# Nanobody design against a YcfA-like protein

Target, a YcfA-like protein: MGSKYPVLTPEEIIKLLEKFGFEKVSQKGSHVKYKKIGNPSRIVIIPMHKEIAKGTFKSILEQASIKLDDFLAQL

Starting nanobody (VHH): QVQLVESGGGLVQAGGSLRLSCAASGRTSAINAVGWFRQAPGKEREFVAAIRWRSGSTYYADSVKGRFTISRDNAKNTVYLQMNSLKPEDTAVYYCAANLADVDVSDDEWYHYWGQGTQVTVSS

Structure prediction before any mutation:
């Protein structure tokens, strides 16, 4: 099984982010902001569209500093 | 993680020029845009200028358009703010910030990382 980016909804991504300790902190228009308290804290901005494009998903993981394999292991 | 360090602030006479630098380090490949914001005492932080990392597209607040130029050194992961025709109203602490998401670059709500700021003082 390769390290491919599955097609997930923003709700599915958020549910996974919550397992990594991220919590919602604000919403503005079609975007929500999630934060994990830390040293340093991590901020992730998620567009609340029907589908998350592969490039956006990659960006979300980079914002979160989470490796794809670790993220998908929580699926 | 991205670290940002500002430099180049100081005291300058009205009509003069300064160049601010923002050196980015860490996971700089994740940057979508770098922006400059400023805050004068007793005022809210306001947008000054931004540059998108990949496209090089630039954005300016109306109050600085024509006087300030934002640019990026491709080799050094450094963003510059060239400030010309400075006015006392430009006096503020200037912050650089990095944005990792494809959002409105003028909105400080969406910036992930911030420098500590550099003071610019413009005397009459």
């Amino acid at each position: 099984m390769g390290s491919k980016y599955p097609v997930l909804t923003p709700e599915e991504i958020i549910k996974l982010l919550e397992k990594f300790g991220f919590e919602k902190v604000s919403q503005k228009g079609s975007h929500v902001k999630y934060k994990k308290i830390g040293n340093p804290s991590r901020i992730v901005i998620i567009p609340m569209h029907k589908e998350i494009a592969k490039g956006t998903f990659k960006s979300i993981l980079e914002q979160a500093s989470i490796k794809l394999d670790d993220f998908l292991a929580q699926l | 993680q991205v670290q940002l360090v500002e430099s180049g602030g100081g005291l300058v006479q009205a009509g003069g020029s300064l160049r601010l630098s923002c050196a980015a380090s860490g996971r700089t490949s994740a940057i979508n845009a770098v922006g400059w914001f400023r805050q004068a005492p007793g005022k809210e932080r306001e947008f000054v200028a931004a540059i998108r990392w990949r496209s090089g597209s630039t954005y300016y607040a109306d109050s600085v358009k024509g006087r300030f130029t934002i640019s990026r050194d491709n080799a050094k992961n450094t963003v510059y703010l060239q400030m010309n025709s400075l006015k006392p109203e430009d006096t503020a602490v200037y912050y650089c910030a990095a944005n990792l998401a494809d959002v409105d670059v003028s909105d400080d709500e969406w910036y992930h990382y911030w420098g500590q700021g550099t003071q610019v003082t413009v005397s009459s």

The site on the target spans strand residues Lys28, His31, Lys33, Ile43 and Ile45, helix residues Ser59, Glu62 and Gln63, and Pro40 in a loop. The nanobody meets it mainly through CDR3, with Leu100 against the helix, Ala101, Val103 and Trp110 on the strands, Asp107 and Glu109 paired with the lysines, and His112 touching both strand and helix. Numbering is sequential along each chain and follows no antibody scheme.

All structures and effects on binding described here are computed by a model, not measured. Each step mutates the baseline, meaning the best design so far.

1. R27P in CDR1 and L100T in CDR3 together score far below the starting design. In the baseline, Leu100 rests against target Gln63 and makes a backbone hydrogen bond to Ser59, while Arg27 only grazes target Glu62 and Ser65. The model cannot place the mutant reliably. Proline may restrict CDR1, and the short, polar threonine may pack less well, but the two effects cannot be separated.

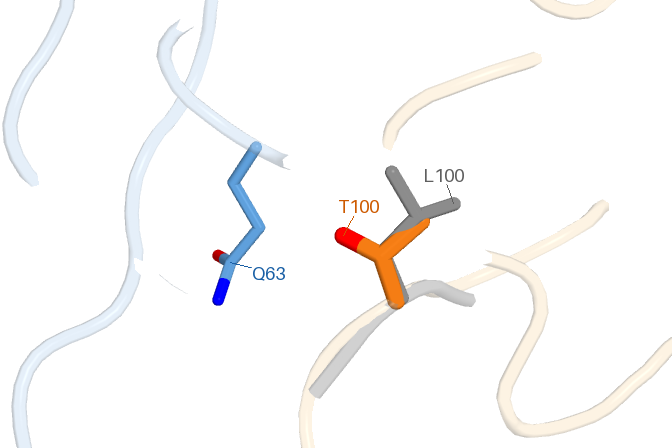
L100T near target Gln63, laid onto the earlier design's pose, with the old side chain in gray, the new one in orange and the target residue in blue. Throughout, dashed lines are the polar contacts of just the one model drawn; some don't hold up in repeat predictions, and the text doesn't count them.

2. With R27K in CDR1 and D102E in CDR3, predicted binding is about the same, and the baseline stays. Both mutations preserve charge at the edge of the interface. Lys27 still brushes target Glu62, though no longer Ser65, and Glu102 touches target His31 as lightly as the aspartate does.

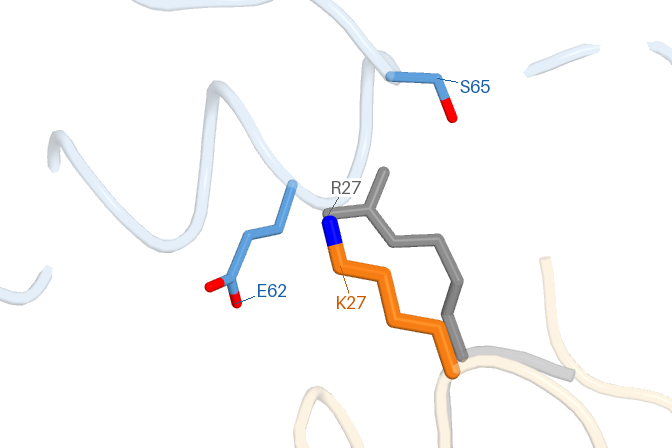
R27K with target Glu62 and Ser65.

3. S55G, in CDR2, is predicted to be harmless but brings no gain and is not kept. Neither serine nor glycine makes a lasting contact with the target, so removing the side chain probably costs the interface nothing.

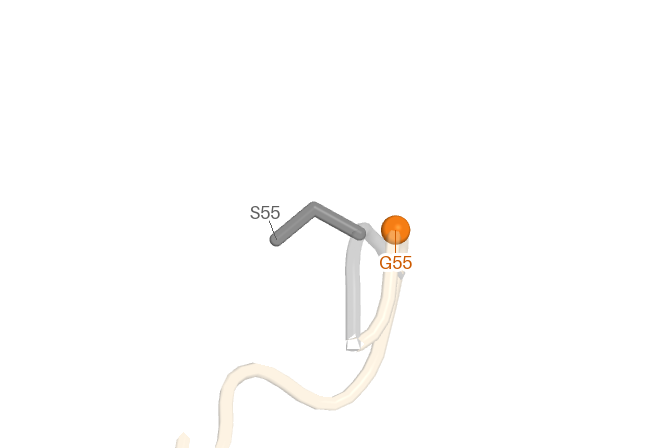
S55G, with no target residue close enough to draw.

4. The CDR3 mutation H112Q makes the nanobody less likely to bind, by the model. His112 lies against target Ile43, Ile45 and Gln63 and hydrogen bonds to Gln63, whereas the mutant has no dependable placement. Glutamine can also form hydrogen bonds, which suggests that the flat histidine ring supplies packing that a flexible amide does not.

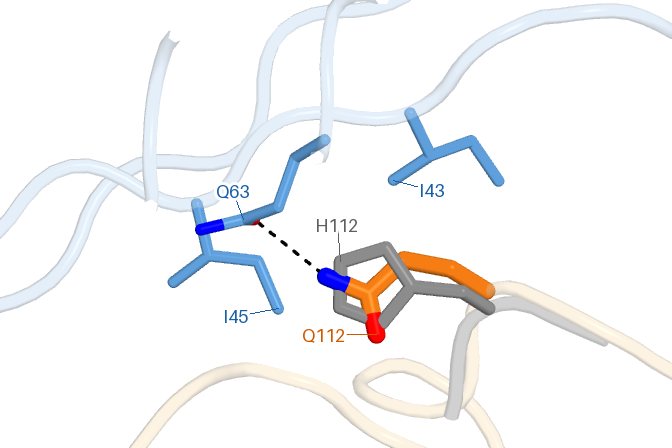
H112Q with target Ile43, Ile45 and Gln63.

5. W110V, in CDR3, is predicted to be very harmful. The tryptophan spreads across target Lys28, His31, Lys33 and Ile45, and with valine the model finds no convincing binding position. Valine is hydrophobic too, but is probably much too small to cover this stretch of the strands.

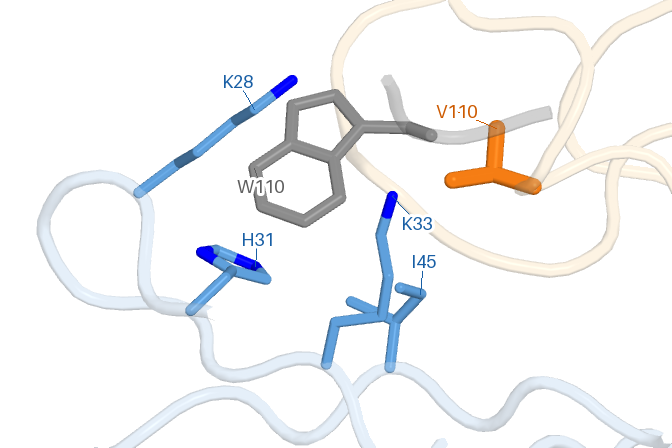
W110V with target Lys28, His31, Lys33 and Ile45.

6. Combining L100M and H112Q gives a design that scores below the baseline. Both original residues press on target Gln63, and the mutant complex is too uncertain to show what replaces those contacts. H112Q alone causes a similar loss in step 4, so this step says little about methionine at position 100.

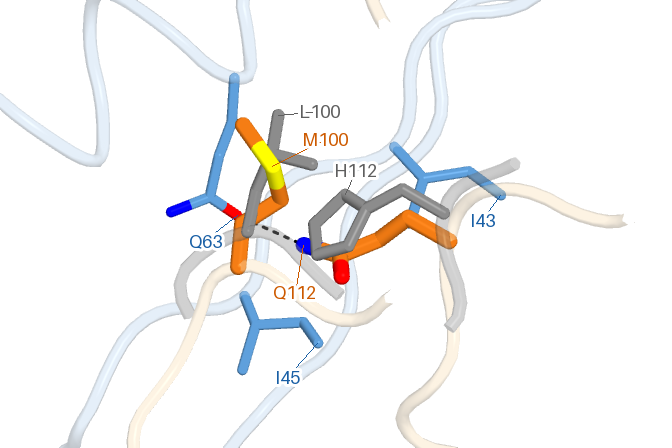
H112Q and L100M with target Ile43, Ile45 and Gln63.

7. R54S in CDR2 and H112N in CDR3 leave the nanobody much less likely to bind, by the model. The mutant is not placed with confidence. Arg54 has no stable target contact to lose, so suspicion falls on position 112, where asparagine may be too small to span target Ile43, Ile45 and Gln63. Neither mutation is tested alone, however.

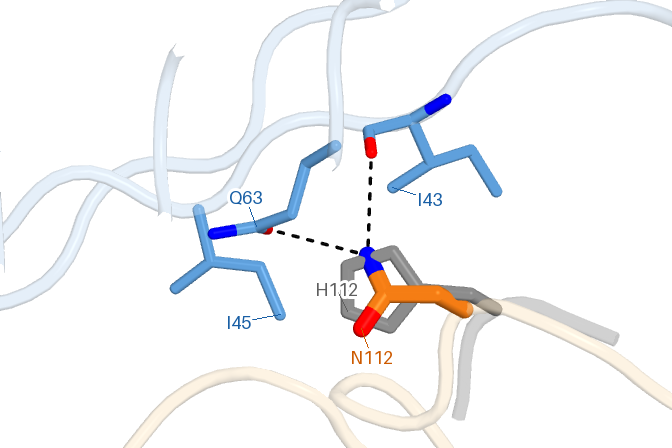
H112N with target Ile43, Ile45 and Gln63.

8. D102N scores level with the baseline and is not carried forward. Aspartate and asparagine have nearly the same shape, and each only skims target His31. The negative charge at this CDR3 position therefore seems dispensable.

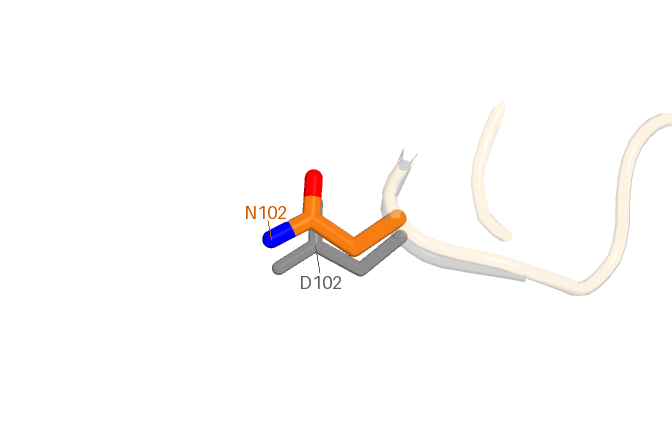
D102N, with no target residue near enough to show.

9. The pair L100K and D102E is predicted to be strongly harmful. No trustworthy complex emerges to compare with the baseline, where Leu100 engages target Ser59 and Gln63. Since D102E is tolerated in step 2, lysine is the likelier cause, perhaps because it puts a charge where leucine offers a nonpolar surface to the helix.

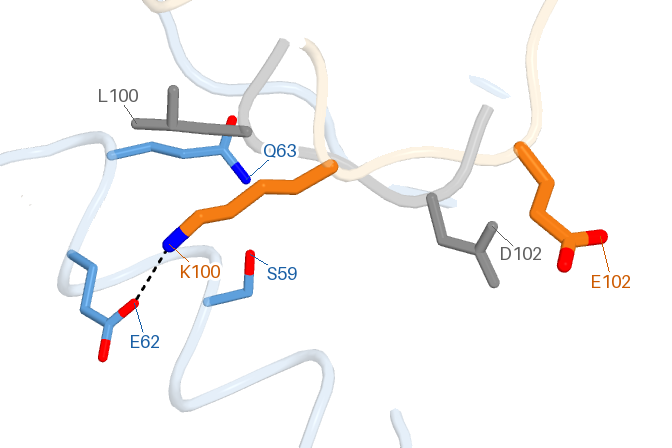
L100K and D102E with target Ser59, Glu62 and Gln63.

10. N99L, in CDR3, scores far above the starting design and becomes the new baseline. Neither asparagine nor leucine holds a contact with the target, so direct contacts do not explain the gain. Elsewhere in the loop, His112 acquires a hydrogen bond to the backbone of target Ile43. One possible reading is that leucine packs within the nanobody and settles CDR3 into a better-fitting shape.

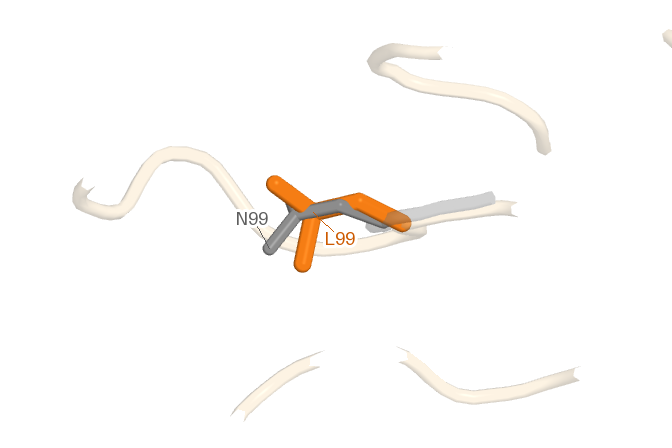
N99L, with no target residue close enough to draw.

11. L100A with D107E is less likely to bind than the new baseline, by the model. Ala100 keeps the backbone hydrogen bond to target Ser59 but gives up the packing on Gln63. Glu107 preserves the salt bridge to target Lys28, and binder Val103 gains contact with target Ile45. The lost leucine packing is the most visible explanation, though the longer acid at 107 may contribute.

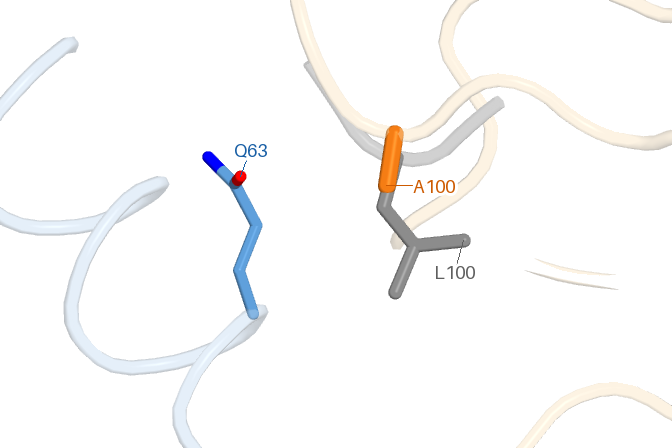
L100A with target Gln63.

12. Together, V103A and H112Q score far below the baseline. Ala103 scarcely reaches target His31, which valine packs against. Gln112 still touches target Ile43 and hydrogen bonds to Gln63, but loses the packing on Ile45 and Gln63 and the bond to the Ile43 backbone. A new backbone hydrogen bond from binder Asp102 to target His31 does not compensate. Both mutations thin the packing and may share in the loss.

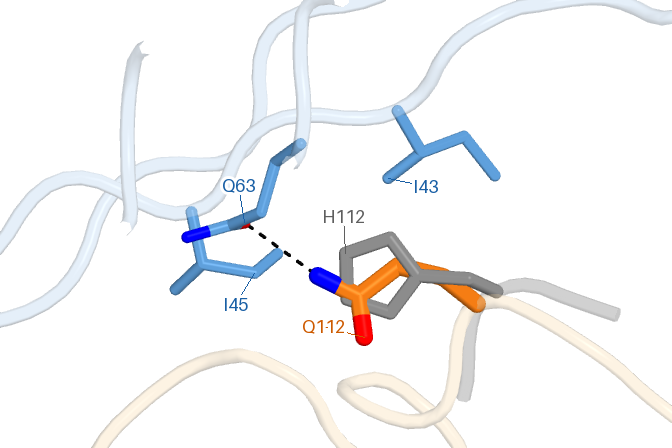
H112Q beside target Ile43, Ile45 and Gln63.

13. S55G, now on the N99L background, is again predicted to be harmless and is not adopted. Position 55 stays clear of the target with either residue. A hydrogen bond between binder Gln1 and target Ser65 disappears at no evident cost, suggesting that it matters little.

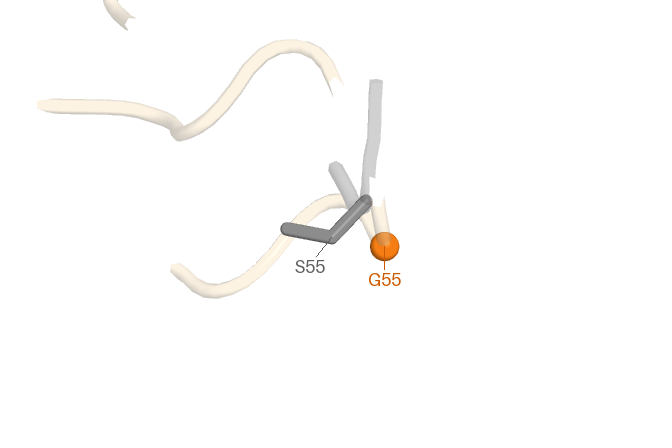
S55G, with no target residue within drawing distance.

14. R27L in CDR1 and Y111F in CDR3 are jointly predicted to be helpful, and both join N99L in the baseline. Where arginine only brushes target Ser65, Leu27 settles against Glu62, plausibly along the nonpolar part of that side chain. Phe111, like tyrosine, makes only glancing contact with target Ile43. Binder Val103 also gains packing on target Ile45, and Glu109 a salt bridge to target Lys28, while the Gln1 bond to Ser65 is lost. Neither mutation can be credited alone.

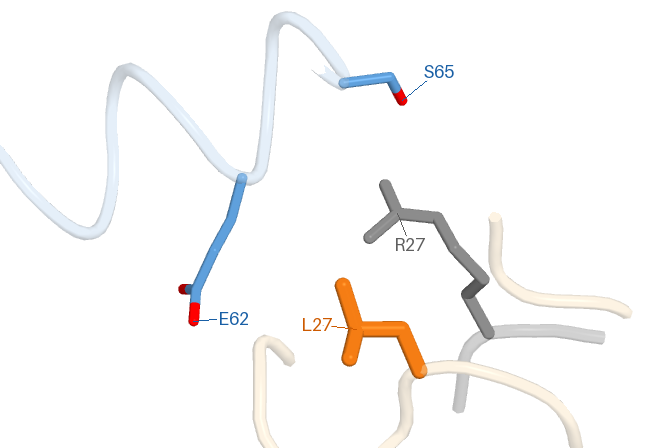
R27L with target Glu62 and Ser65.

15. With D102G and W110L, the nanobody is far less likely to bind, by the model. Baseline Trp110 covers target Lys28, His31 and Ile45, while Asp102 hardly meets His31. The mutant's position on the target is uncertain. As in step 5, a smaller aliphatic side chain seems unable to replace the broad indole ring, although glycine may also loosen CDR3.

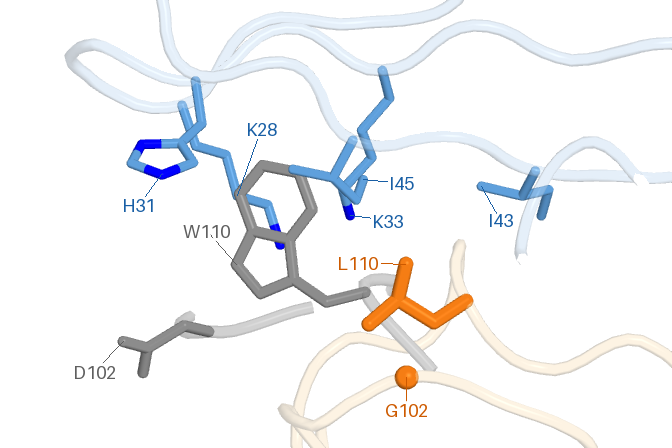
W110L and D102G with target Lys28, His31, Lys33, Ile43 and Ile45.

16. L100Y scores below the baseline. Tyrosine retains leucine's contacts with target Ser59 and Gln63 and adds a backbone hydrogen bond to Gln63. In CDR1, Thr28 and the Ala30 backbone gain hydrogen bonds to target Glu62, and Ala30 meets Ser59. However, binder Leu27 loses its packing on Glu62, as does Val103 on target Ile45. The bulky ring may shift the nanobody so that the new bonds come at the price of more useful packing.

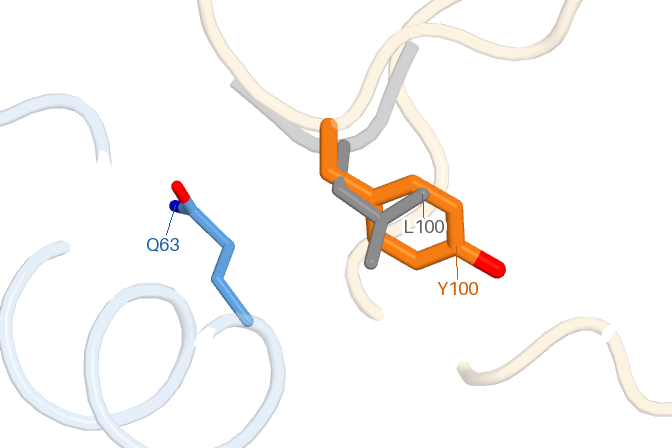
L100Y with target Gln63.

17. The model predicts L100G to be very harmful. Glycine has no side chain to lay against target Gln63, and the complex is too poorly defined to tell whether the backbone bond to Ser59 survives. Lost packing and a more flexible CDR3 are both plausible causes.

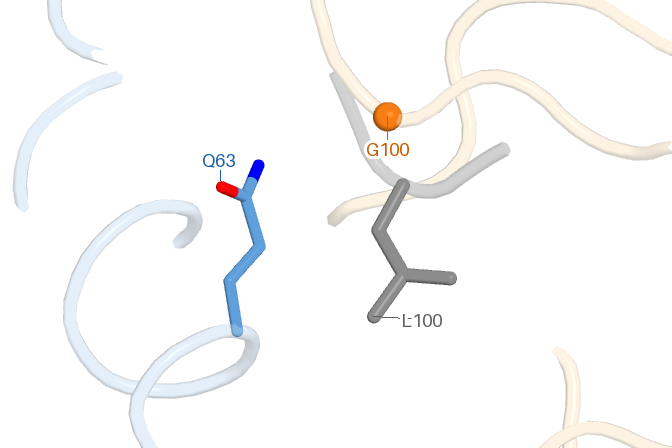
L100G with target Gln63.

18. L100F scores far below the baseline. Like tyrosine, phenylalanine packs against target Gln63 and makes backbone hydrogen bonds to Ser59 and Gln63. Binder Thr28 gains a bond to target Glu62 and Ala30 meets Ser59, but Leu27 and Ala30 both lose their packing on Glu62, and Val103 comes off target Ile45. An aromatic ring again appears to disturb the surrounding fit, and the lost Ala30 contact may be why it fares worse than tyrosine.

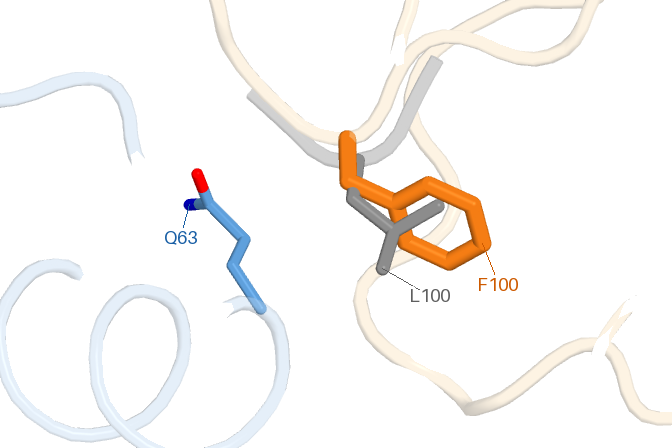
L100F with target Gln63.

The best design comes from step 14. It carries R27L, N99L and Y111F, scores far above the start and has a confidently predicted interface.

Final nanobody: QVQLVESGGGLVQAGGSLRLSCAASGLTSAINAVGWFRQAPGKEREFVAAIRWRSGSTYYADSVKGRFTISRDNAKNTVYLQMNSLKPEDTAVYYCAALLADVDVSDDEWFHYWGQGTQVTVSS

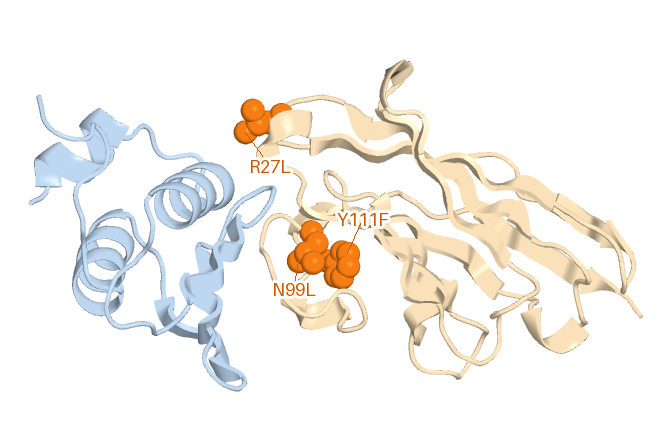
The whole final complex, with the target in pale blue, the binder in pale orange and the side chains that differ from the start as orange spheres.

Against this target, the predictions favor a CDR3 that packs closely on both the strands and the helix. Binder position 110 calls for a broad aromatic side chain, with tryptophan covering target Lys28, His31 and Ile45. Position 112 suits histidine, which combines ring packing with hydrogen bonds to target Gln63 and the Ile43 backbone. Position 100 suits a medium-sized aliphatic side chain against target Gln63, and no design that replaces its leucine scores as well.

Around these, the favored design sets the small hydrophobic Ala101 and Val103 on target Ile45, and the acidic Asp107 and Glu109 beside target Lys28, though none of these is tested alone. Leucine at binder position 99 gives the largest predicted gain, apparently indirectly. Leu27, which joins Ala30 against target Glu62, is favored in combination with Phe111. Binder positions 55 and 102 tolerate modest changes without benefit.

The predictions argue against shrinking Trp110, replacing His112 with an amide, or putting glycine, an aromatic ring or probably a charge at position 100. They also give no reason to accept extra hydrogen bonds at the expense of existing packing.